# Fitting a nanobody to a LysR family regulator

The binder covers a patch of helices, strands and loops on a LysR family DNA-binding transcriptional regulator from Pseudomonadota. Exposed leucine, valine and proline side chains offer nonpolar footholds there, among arginines and acidic residues.

Target sequence: MKAPVHLNALRAFEASARHGSSSGAAEELNVTAAAVGQLVRTLEEWLGAPLFHRAATGRTRLVATETALRALPDIRAGLDRLGLGLETLKVGGVRATFQ

Starting nanobody: QVQLQESGGGVVGPGGSLRLACAFSGRSFRIYNAAWFRQTPGEERDFVAAIIWKDGSTSYGDFVEGRFTITRDNAKNTVNLQMNFLKPEDTADYYCAAYVEDSSGSASAYWGQGTQVTVSS

Predicted complex (target, then binder):
């Protein structure tokens, strides 16, 4: 089985689910709302299933599907561990490791 | 750890009303958003209503047609679903779910055990 290939899309998905909107996610991620939407759409096309319920009125709210909610804890944990690794990389030049 | 507990289910006649509640308990948590889903035997869960905790904005499934209202109470850490003009088609198990930041600063999804709503003719 191939590793997941859409890391930026996973970031966009998790932020969209947490904010309940593409615009909230876009502000957090420093990208446009259109870019967030395209990243999520790319992930949905790869999966063959939607991650959010379609709203009848406007696109100001995103509500994760049941499947998306069940997957979010693992996706968030994976993103958090990548962030921890990045923090280690950032402090390597300033902070000494002791024993 | 966060626990969700539903209450308020029961039996009601057509056209009647029920108020469901979902109580959050645990130490040091922040709710991002919460939702109600419903399920009939042998079917997937349907989206009923959702609320974003920070600004209180709401969304509803199409079948709701203005009959239900989701609200939150920040002081009590509860989410409520006021259901009016109930129809036999609304008979289902109703589940609350939420995406929540726990004390570790990470997030997880939590589900209640469900509460049965029966609209009898």
């Amino acid at each position: 089985m191939k590793a997941p290939v859409h890391l930026n899309a996973l970031r966009a998905f998790e932020a969209s689910a947490r904010h309940g909107s593409s615009s909230g996610a876009a502000e957090e991620l420093n990208v446009t709302a259109a870019a967030v939407g395209q990243l999520v759409r790319t992930l949905e096309e790869w999966l063959g299933a939607p991650l959010f319920h379609r709203a009848a009125t406007g696109r100001t709210r995103l509500v994760a599907t049941e499947t998306a909610l069940r997957a979010l804890p693992d996706i968030r944990a994976g993103l958090d561990r990548l962030g921890l690794g990045l923090e280690t990389l950032k402090v390597g030049g300033v902070r000494a490791t002791f024993q | 750890q966060v626990q969700l507990q539903e209450s308020g289910g029961g039996v009601v006649g057509p056209g009647g009303s029920l108020r469901l509640a979902c109580a959050f308990s645990g130490r040091s948590f922040r709710i991002y958003n919460a939702a109600w889903f419903r399920q009939t035997p042998g079917e997937e869960r349907d989206f009923v209503a959702a609320i974003i905790w920070k600004d209180g904005s709401t969304s509803y499934g199409d079948f709701v047609e203005g009959r239900f209202t989701i609200t939150r109470d920040n002081a009590k850490n509860t989410v409520n679903l006021q259901m009016n003009f109930l129809k036999p088609e609304d008979t289902a198990d109703y589940y609350c779910a939420a995406y929540v930041e726990d004390s570790s600063g990470s997030a997880s999804a939590y589900w209640g055990q469900g509460t049965q709503v029966t609209v009898s003719s």

The structures and binding effects are all predictions and may be mistaken. Numbering runs sequentially along each chain. Every substitution is in the nanobody, in its binding loops (CDRs), and each candidate is built from and compared with the best design so far.

## Ser108Gly

Is binding better after Ser108Gly in CDR3? No, it is predicted to be far worse. Serine only grazes the target's Pro73, yet with glycine the binder has no reliable placement. So light a contact explains little; glycine may make the loop too flexible.

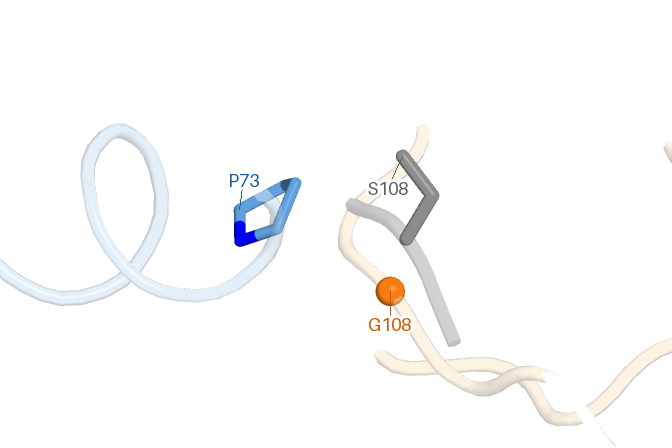
Ser108Gly beside Pro73, with the old side chain in gray, the new in orange and target residues in blue. Here and below, any dashes link polar atoms that lie close in one sampled model; only those that persist from model to model count as bonds in the text.

## Ser57Gln and Ser59Asp

Will Ser57Gln and Ser59Asp let CDR2 engage the target more strongly? No, far less strongly, by prediction. Ser57 rests against the target's Arg61 and hydrogen-bonds to it, while Ser59 brushes Arg61 and Val63. The candidate finds no convincing fit, and either substitution could be responsible.

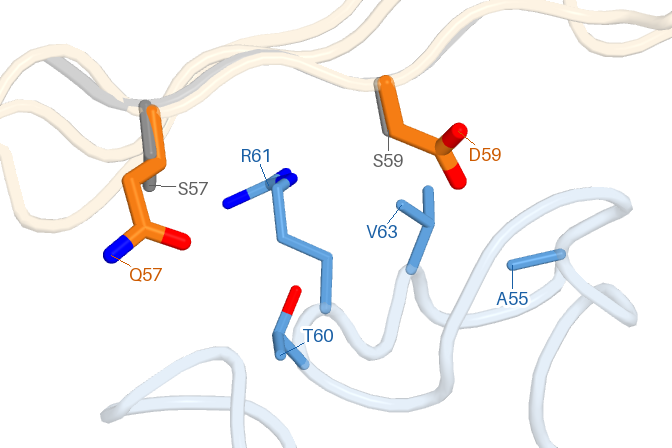
Ser57Gln and Ser59Asp overlaid on the earlier pose, near the target's Ala55, Thr60, Arg61 and Val63.

## Tyr32Glu

Does Tyr32Glu in CDR1 enhance affinity, reduce it or leave it alone? It sharply reduces predicted affinity. Tyrosine lies against the target's Arg18, whereas glutamate leaves the binding arrangement uncertain. An opposite charge apparently cannot replace the broad face that a ring offers arginine.

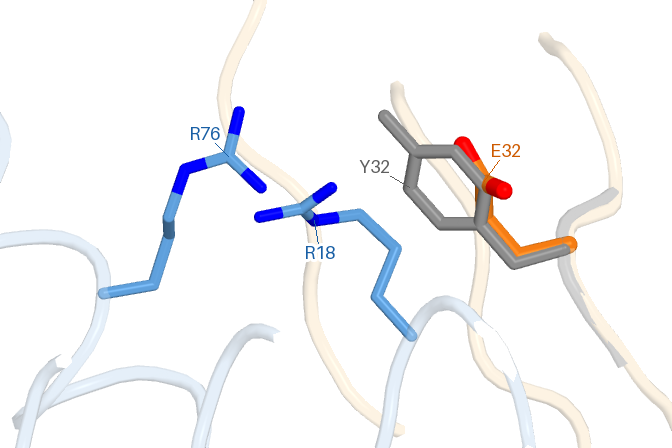
Tyr32Glu overlaid on the earlier pose, with the target's Arg18 and Arg76.

## Ala50Met

Should Ala50Met in CDR2 count as a gain of binding? No, the computed loss is large. Alanine's methyl group meets the target's Val63, and with methionine no dependable complex emerges. The longer nonpolar chain may be awkward to accommodate here.

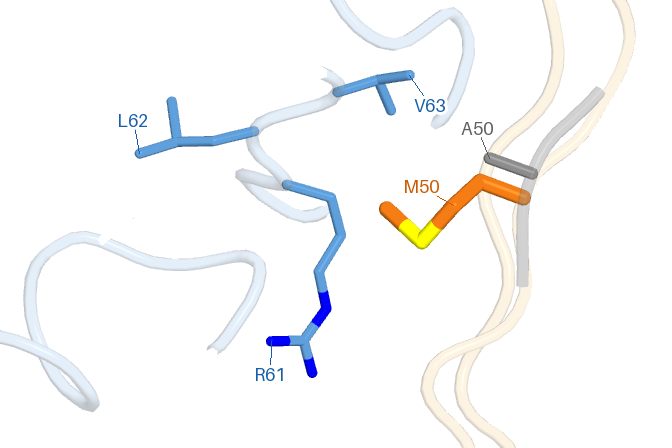
Ala50Met beside the target's Arg61, Leu62 and Val63.

## Ala107Asp

Is binding better after Ala107Asp in CDR3, or not? It is modelled as much worse. Alanine nestles against the target's Arg76, but the aspartate candidate cannot be placed with confidence. Stripping water from a carboxylate may cost more than the nearby arginine repays.

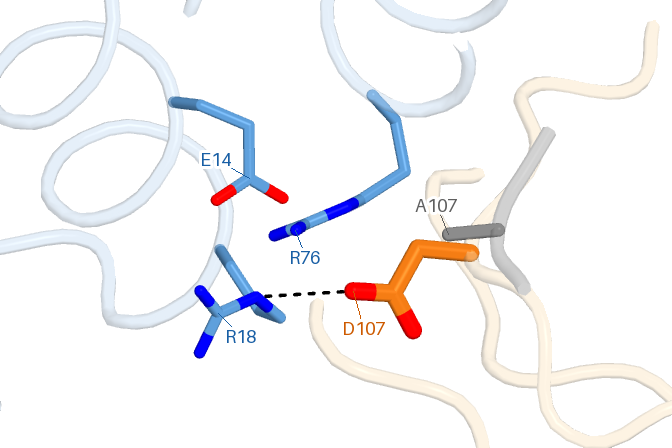
Ala107Asp with the target's Glu14, Arg18 and Arg76.

## Ala50Thr and Ser106Asn

Will Ala50Thr in CDR2 and Ser106Asn in CDR3 strengthen the binder's hold? No, the expected hold is far weaker. Threonine keeps alanine's contact with the target's Val63, but asparagine gives up serine's hydrogen bond to Asp80. The binder's Asn33 also loses its bond to the backbone of target Arg18. The two substitutions' effects cannot be separated.

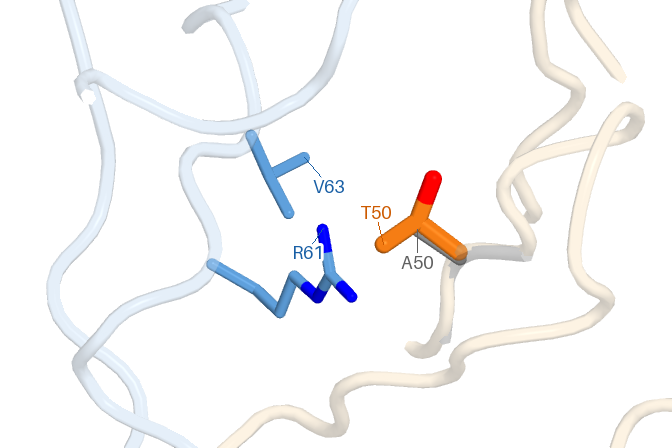
Ala50Thr beside the target's Arg61 and Val63.

## Tyr32His

Is Tyr32His affinity-enhancing, affinity-reducing or neutral? Strongly affinity-reducing, in the prediction. Tyrosine's contact with the target's Arg18 gives way to an unresolved binding mode. Histidine is aromatic too, but its smaller, more polar ring may cover the arginine poorly.

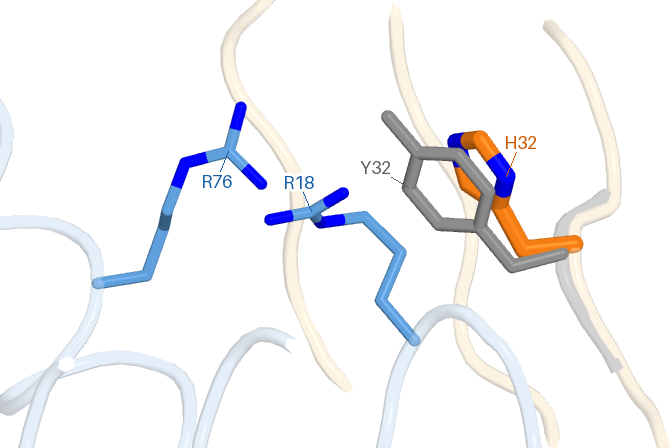
Tyr32His overlaid on the earlier pose, with the target's Arg18 and Arg76.

## Ser57Pro and Ala109Gln

Does the candidate with Ser57Pro and Ala109Gln gain binding? No, it suffers a large predicted loss and has no trustworthy placement. Proline removes the CDR2 hydroxyl that bonds to the target's Arg61. Glutamine puts a long polar chain where CDR3's alanine meets the target's Leu69 and Pro73. Either could upset the fit.

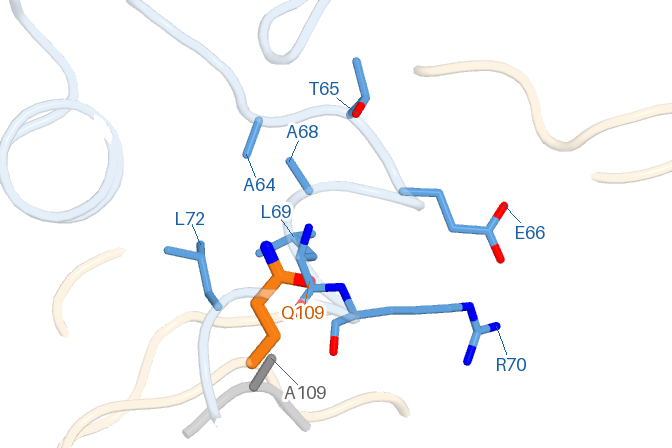
Ala109Gln overlaid on the earlier pose, near target residues including Glu66, Leu69, Arg70 and Leu72.

## Tyr99Phe

Is binding better with Tyr99Phe in CDR3? No, it is computed to be far worse. Tyrosine hydrogen-bonds to the target's Glu14 and lies against Glu14, Arg18 and Leu72. Phenylalanine lacks only the hydroxyl, yet yields no credible complex, suggesting that this bond is an anchor.

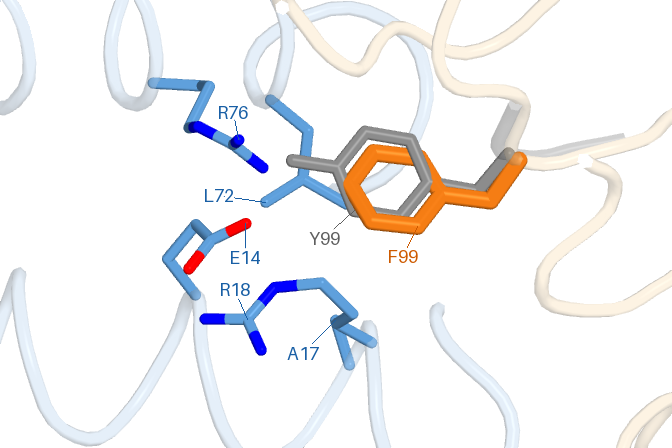
Tyr99Phe overlaid on the earlier pose, among the target's Glu14, Ala17, Arg18, Leu72 and Arg76.

## Ile52Val and Tyr99Thr

Will Ile52Val and Tyr99Thr let the binder engage more strongly? No, predicted engagement is much weaker, and its geometry is uncertain. Valine shortens the CDR2 side chain touching the target's Gly20 and Arg61, while threonine probably cannot reach Glu14 as tyrosine does. The previous candidate casts suspicion on position 99, but valine's share is unknown.

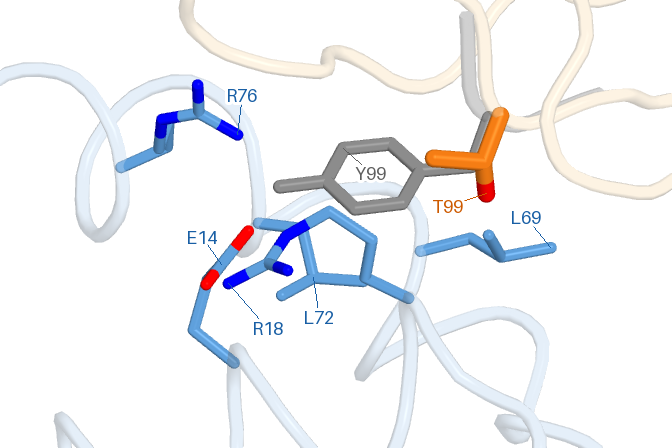
Tyr99Thr overlaid on the earlier pose, with the target's Glu14, Arg18, Leu69, Leu72 and Arg76.

## Ala50Gln and Ser106His

Do Ala50Gln and Ser106His raise affinity, lower it or neither? Neither: predicted affinity is about level, so the starting nanobody remains the best design so far. Glutamine keeps the contact with the target's Val63 and adds a hydrogen bond to the Leu62 backbone, while histidine loses serine's bond to Asp80.

Elsewhere, the binder's Tyr32 gains a hydrogen bond and its Glu101 a salt bridge to target Arg76, and its Ile52 meets target His19. Gains may offset losses. Since glutamine fits here, length alone is unlikely to explain methionine's result.

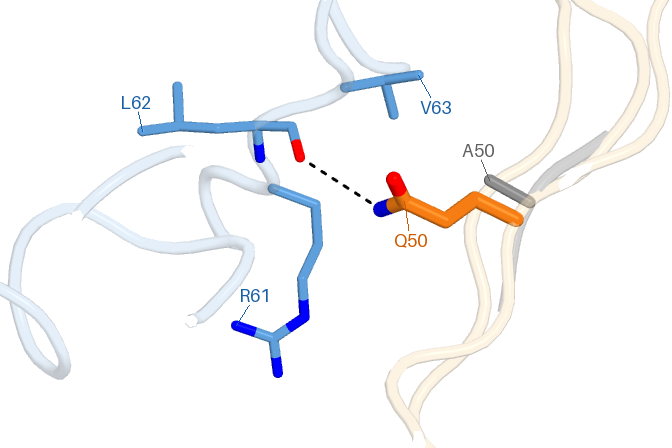
Ala50Gln beside the target's Arg61, Leu62 and Val63.

## Thr58Trp

Should Thr58Trp in CDR2 be considered a gain of binding? Yes, it gains predicted binding and becomes the best design so far. Threonine has no lasting contact with the target, whereas tryptophan reaches the target's Gly58. Glycine leaves its backbone accessible, and the broad ring probably extends the interface over it.

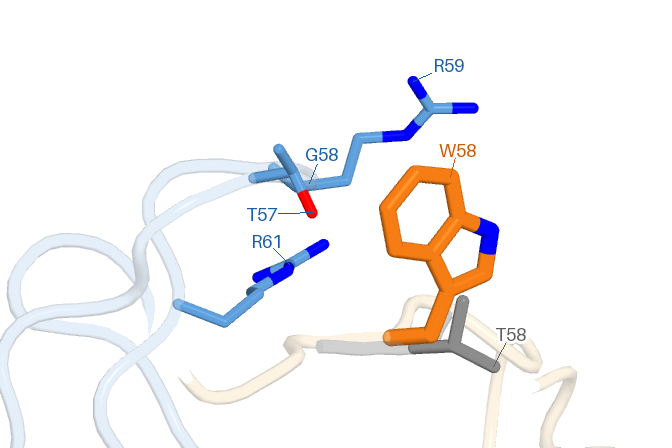
Thr58Trp with the target's Thr57, Gly58, Arg59 and Arg61.

## Arg30Lys

Is binding better after Arg30Lys in CDR1? It is essentially unchanged in the prediction, and arginine stays. Neither side chain contacts the target consistently, and both are positive, so the interface presumably feels little difference.

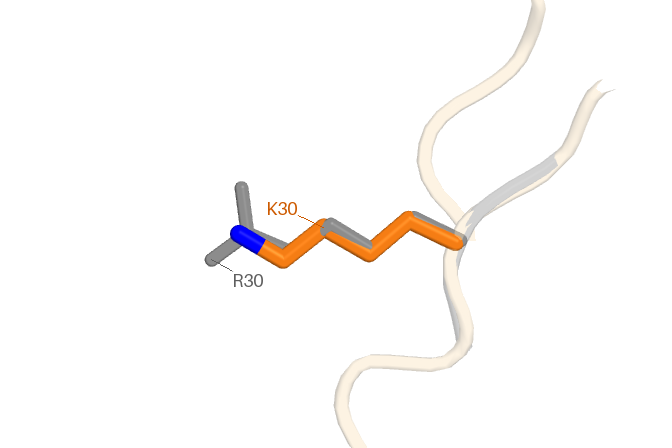
Arg30Lys, with no target residue near enough to draw.

## Ser59Phe

Will Ser59Phe in CDR2 tighten the binder's grip? No, the modelled grip is far weaker. Serine skims the target's Ala55, Thr57, Arg59, Arg61 and Val63. With phenylalanine the binder sits differently, and the ring lands on the target's Leu69, Arg70 and Pro73. These nonpolar contacts seem a poor trade for the earlier arrangement.

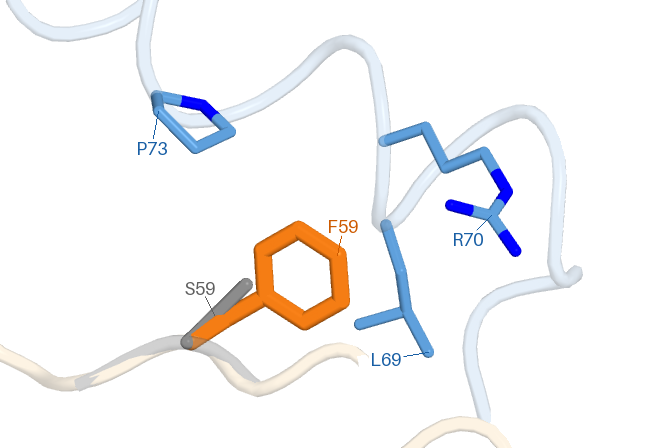
Ser59Phe with the old binder overlaid on the new pose, beside the target's Leu69, Arg70 and Pro73.

## Ser28Thr and Ala109Thr

Are Ser28Thr in CDR1 and Ala109Thr in CDR3 enhancing, reducing or neutral for affinity? Together they enhance predicted affinity, and both join Trp58 in the best design so far. Thr109 preserves alanine's contacts with the target's Leu69 and Pro73 and adds a hydrogen bond to the Leu69 backbone. Position 28 makes no sustained contact before or after. That points toward Thr109, although no candidate isolates it.

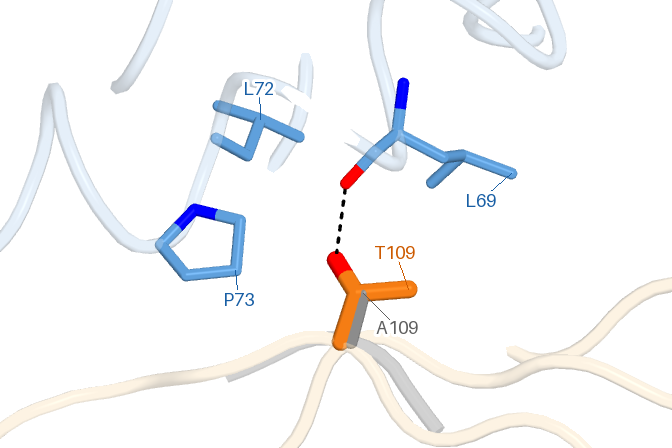
Ala109Thr with the target's Leu69, Leu72 and Pro73.

## Gly105Ser and Ser108Arg

Do Gly105Ser and Ser108Arg in CDR3 bring a gain of binding? No, they bring a predicted loss. Glycine's backbone hydrogen-bonds to the target's Arg76, whereas serine merely brushes Arg76 and Asp80. At position 108, serine now sits against target Pro73, which arginine hardly meets. A new salt bridge from binder Glu101 to Arg76 apparently fails to compensate.

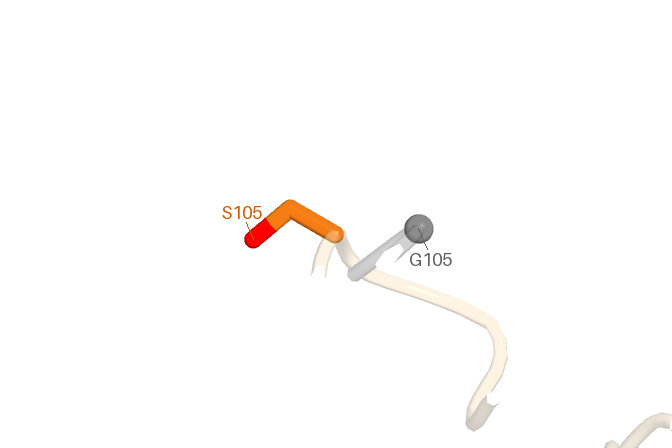
Gly105Ser, with no target residue near enough to draw.

## Tyr32Phe

Is binding better after Tyr32Phe, or not? It is predicted to be about the same, so this candidate is set aside. Phenylalanine keeps tyrosine's contact with the target's Arg18, suggesting that the hydroxyl is dispensable here. The binder's Glu101 gains a salt bridge to target Arg76, while its Ser106 loses the bond to Asp80.

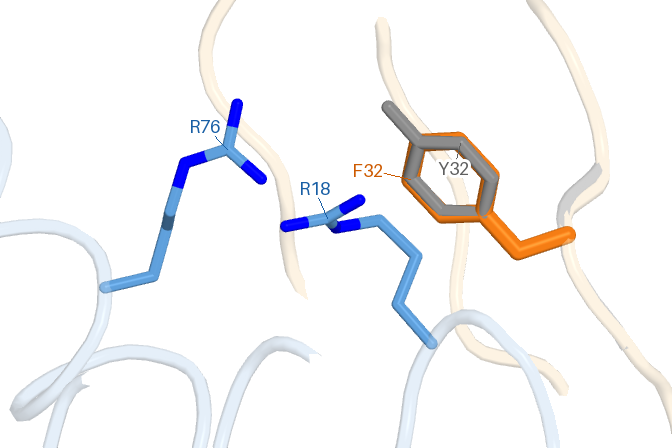
Tyr32Phe with the target's Arg18 and Arg76.

## Tyr32Phe and Asn33Gln

Will Tyr32Phe with Asn33Gln let CDR1 engage more strongly? Yes, more strongly by prediction, and both are carried forward. The ring stays against the target's Arg18. Where asparagine bonds to the target backbone at Ala17 and Arg18, the longer glutamine bridges Ala17, Leu62 and Ala64. The binder's Ile52 and Ser59 also settle against target Val63, and its Tyr99 against Ala17.

Because Tyr32Phe alone is neutral, glutamine probably supplies the gain, though it may depend on its new neighbour.

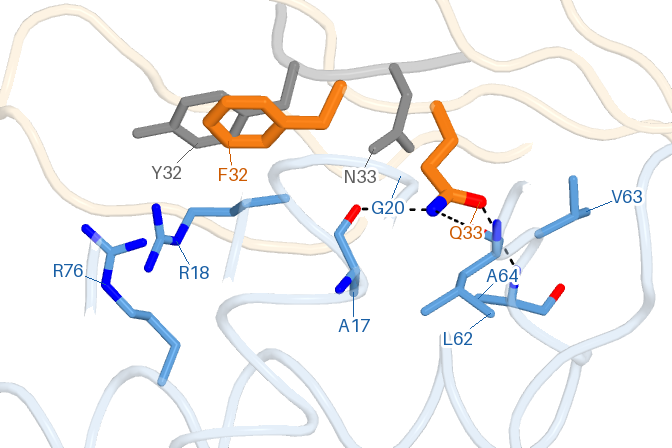
Asn33Gln and Tyr32Phe among target residues including Ala17, Arg18, Leu62, Val63 and Ala64.

## Ser59Trp and Thr109Ile

Do Ser59Trp and Thr109Ile enhance affinity, reduce it or leave it level? They greatly reduce computed affinity, and neither is kept. Tryptophan trades serine's bond to the target's Arg54 backbone for one to His53, keeps touching Val63 and spreads over His53, Arg54 and Ala55. Isoleucine still meets target Leu69 and Pro73 but lacks threonine's hydrogen bond.

The binder's Trp58 and Trp111 lose contact with target Thr57 and Glu66 respectively, although its Glu101 pairs with Arg76. The lost backbone bonds may matter, but neither substitution can be singled out.

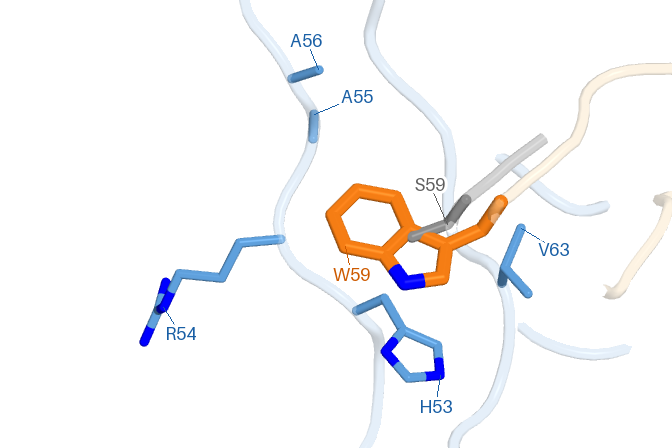
Ser59Trp with the target's His53, Arg54, Ala55, Ala56 and Val63.

## The design and its interface

The best design overall carries Ser28Thr, Tyr32Phe, Asn33Gln, Thr58Trp and Ala109Thr. It is predicted to bind far better than the start, with a confidently modelled interface.

Its sequence: QVQLQESGGGVVGPGGSLRLACAFSGRTFRIFQAAWFRQTPGEERDFVAAIIWKDGSWSYGDFVEGRFTITRDNAKNTVNLQMNFLKPEDTADYYCAAYVEDSSGSASTYWGQGTQVTVSS

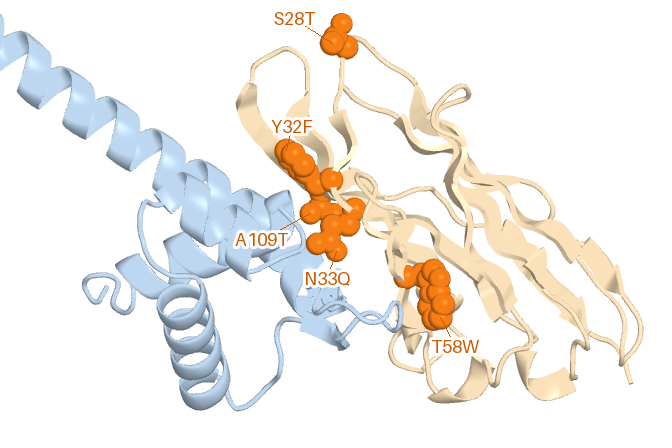
The whole final complex, with the target pale blue, the binder pale orange and side chains that differ from the start as orange spheres.

## What this target wants from a binder

The predictions favor polar side chains that reach the target's backbone: glutamine at binder position 33, serine at 59 and threonine at 109. They also favor particular rings. Position 32 accepts tyrosine or phenylalanine against target Arg18, position 99 appears to need tyrosine's hydroxyl for Glu14, and tryptophan at 58 ends up covering the target's loop at Ala56 and Thr57.

Small residues suit the close approaches, with the binder's Ala50 at target Val63, Ser57 at Arg61, Gly105 and Ala107 at Arg76, and Ser108 at Pro73. Around them, the binder's Ile52 touches Gly20 and Val63, and its Asp55 forms a salt bridge with Arg61. Framework residues Phe37, Arg45 and Trp111 cover the target helix around Glu66, while Phe47 meets His53.

The predictions discourage acids at 32 or 107 despite the nearby arginines, as well as histidine at 32, methionine at 50, glycine at 108 and bulky rings at 59. A salt bridge from binder Glu101 to target Arg76 is no sure sign of progress, since none of the candidates that gain it improves. On this surface, the predictions favor close fit and well-placed hydrogen bonds over simple charge matching.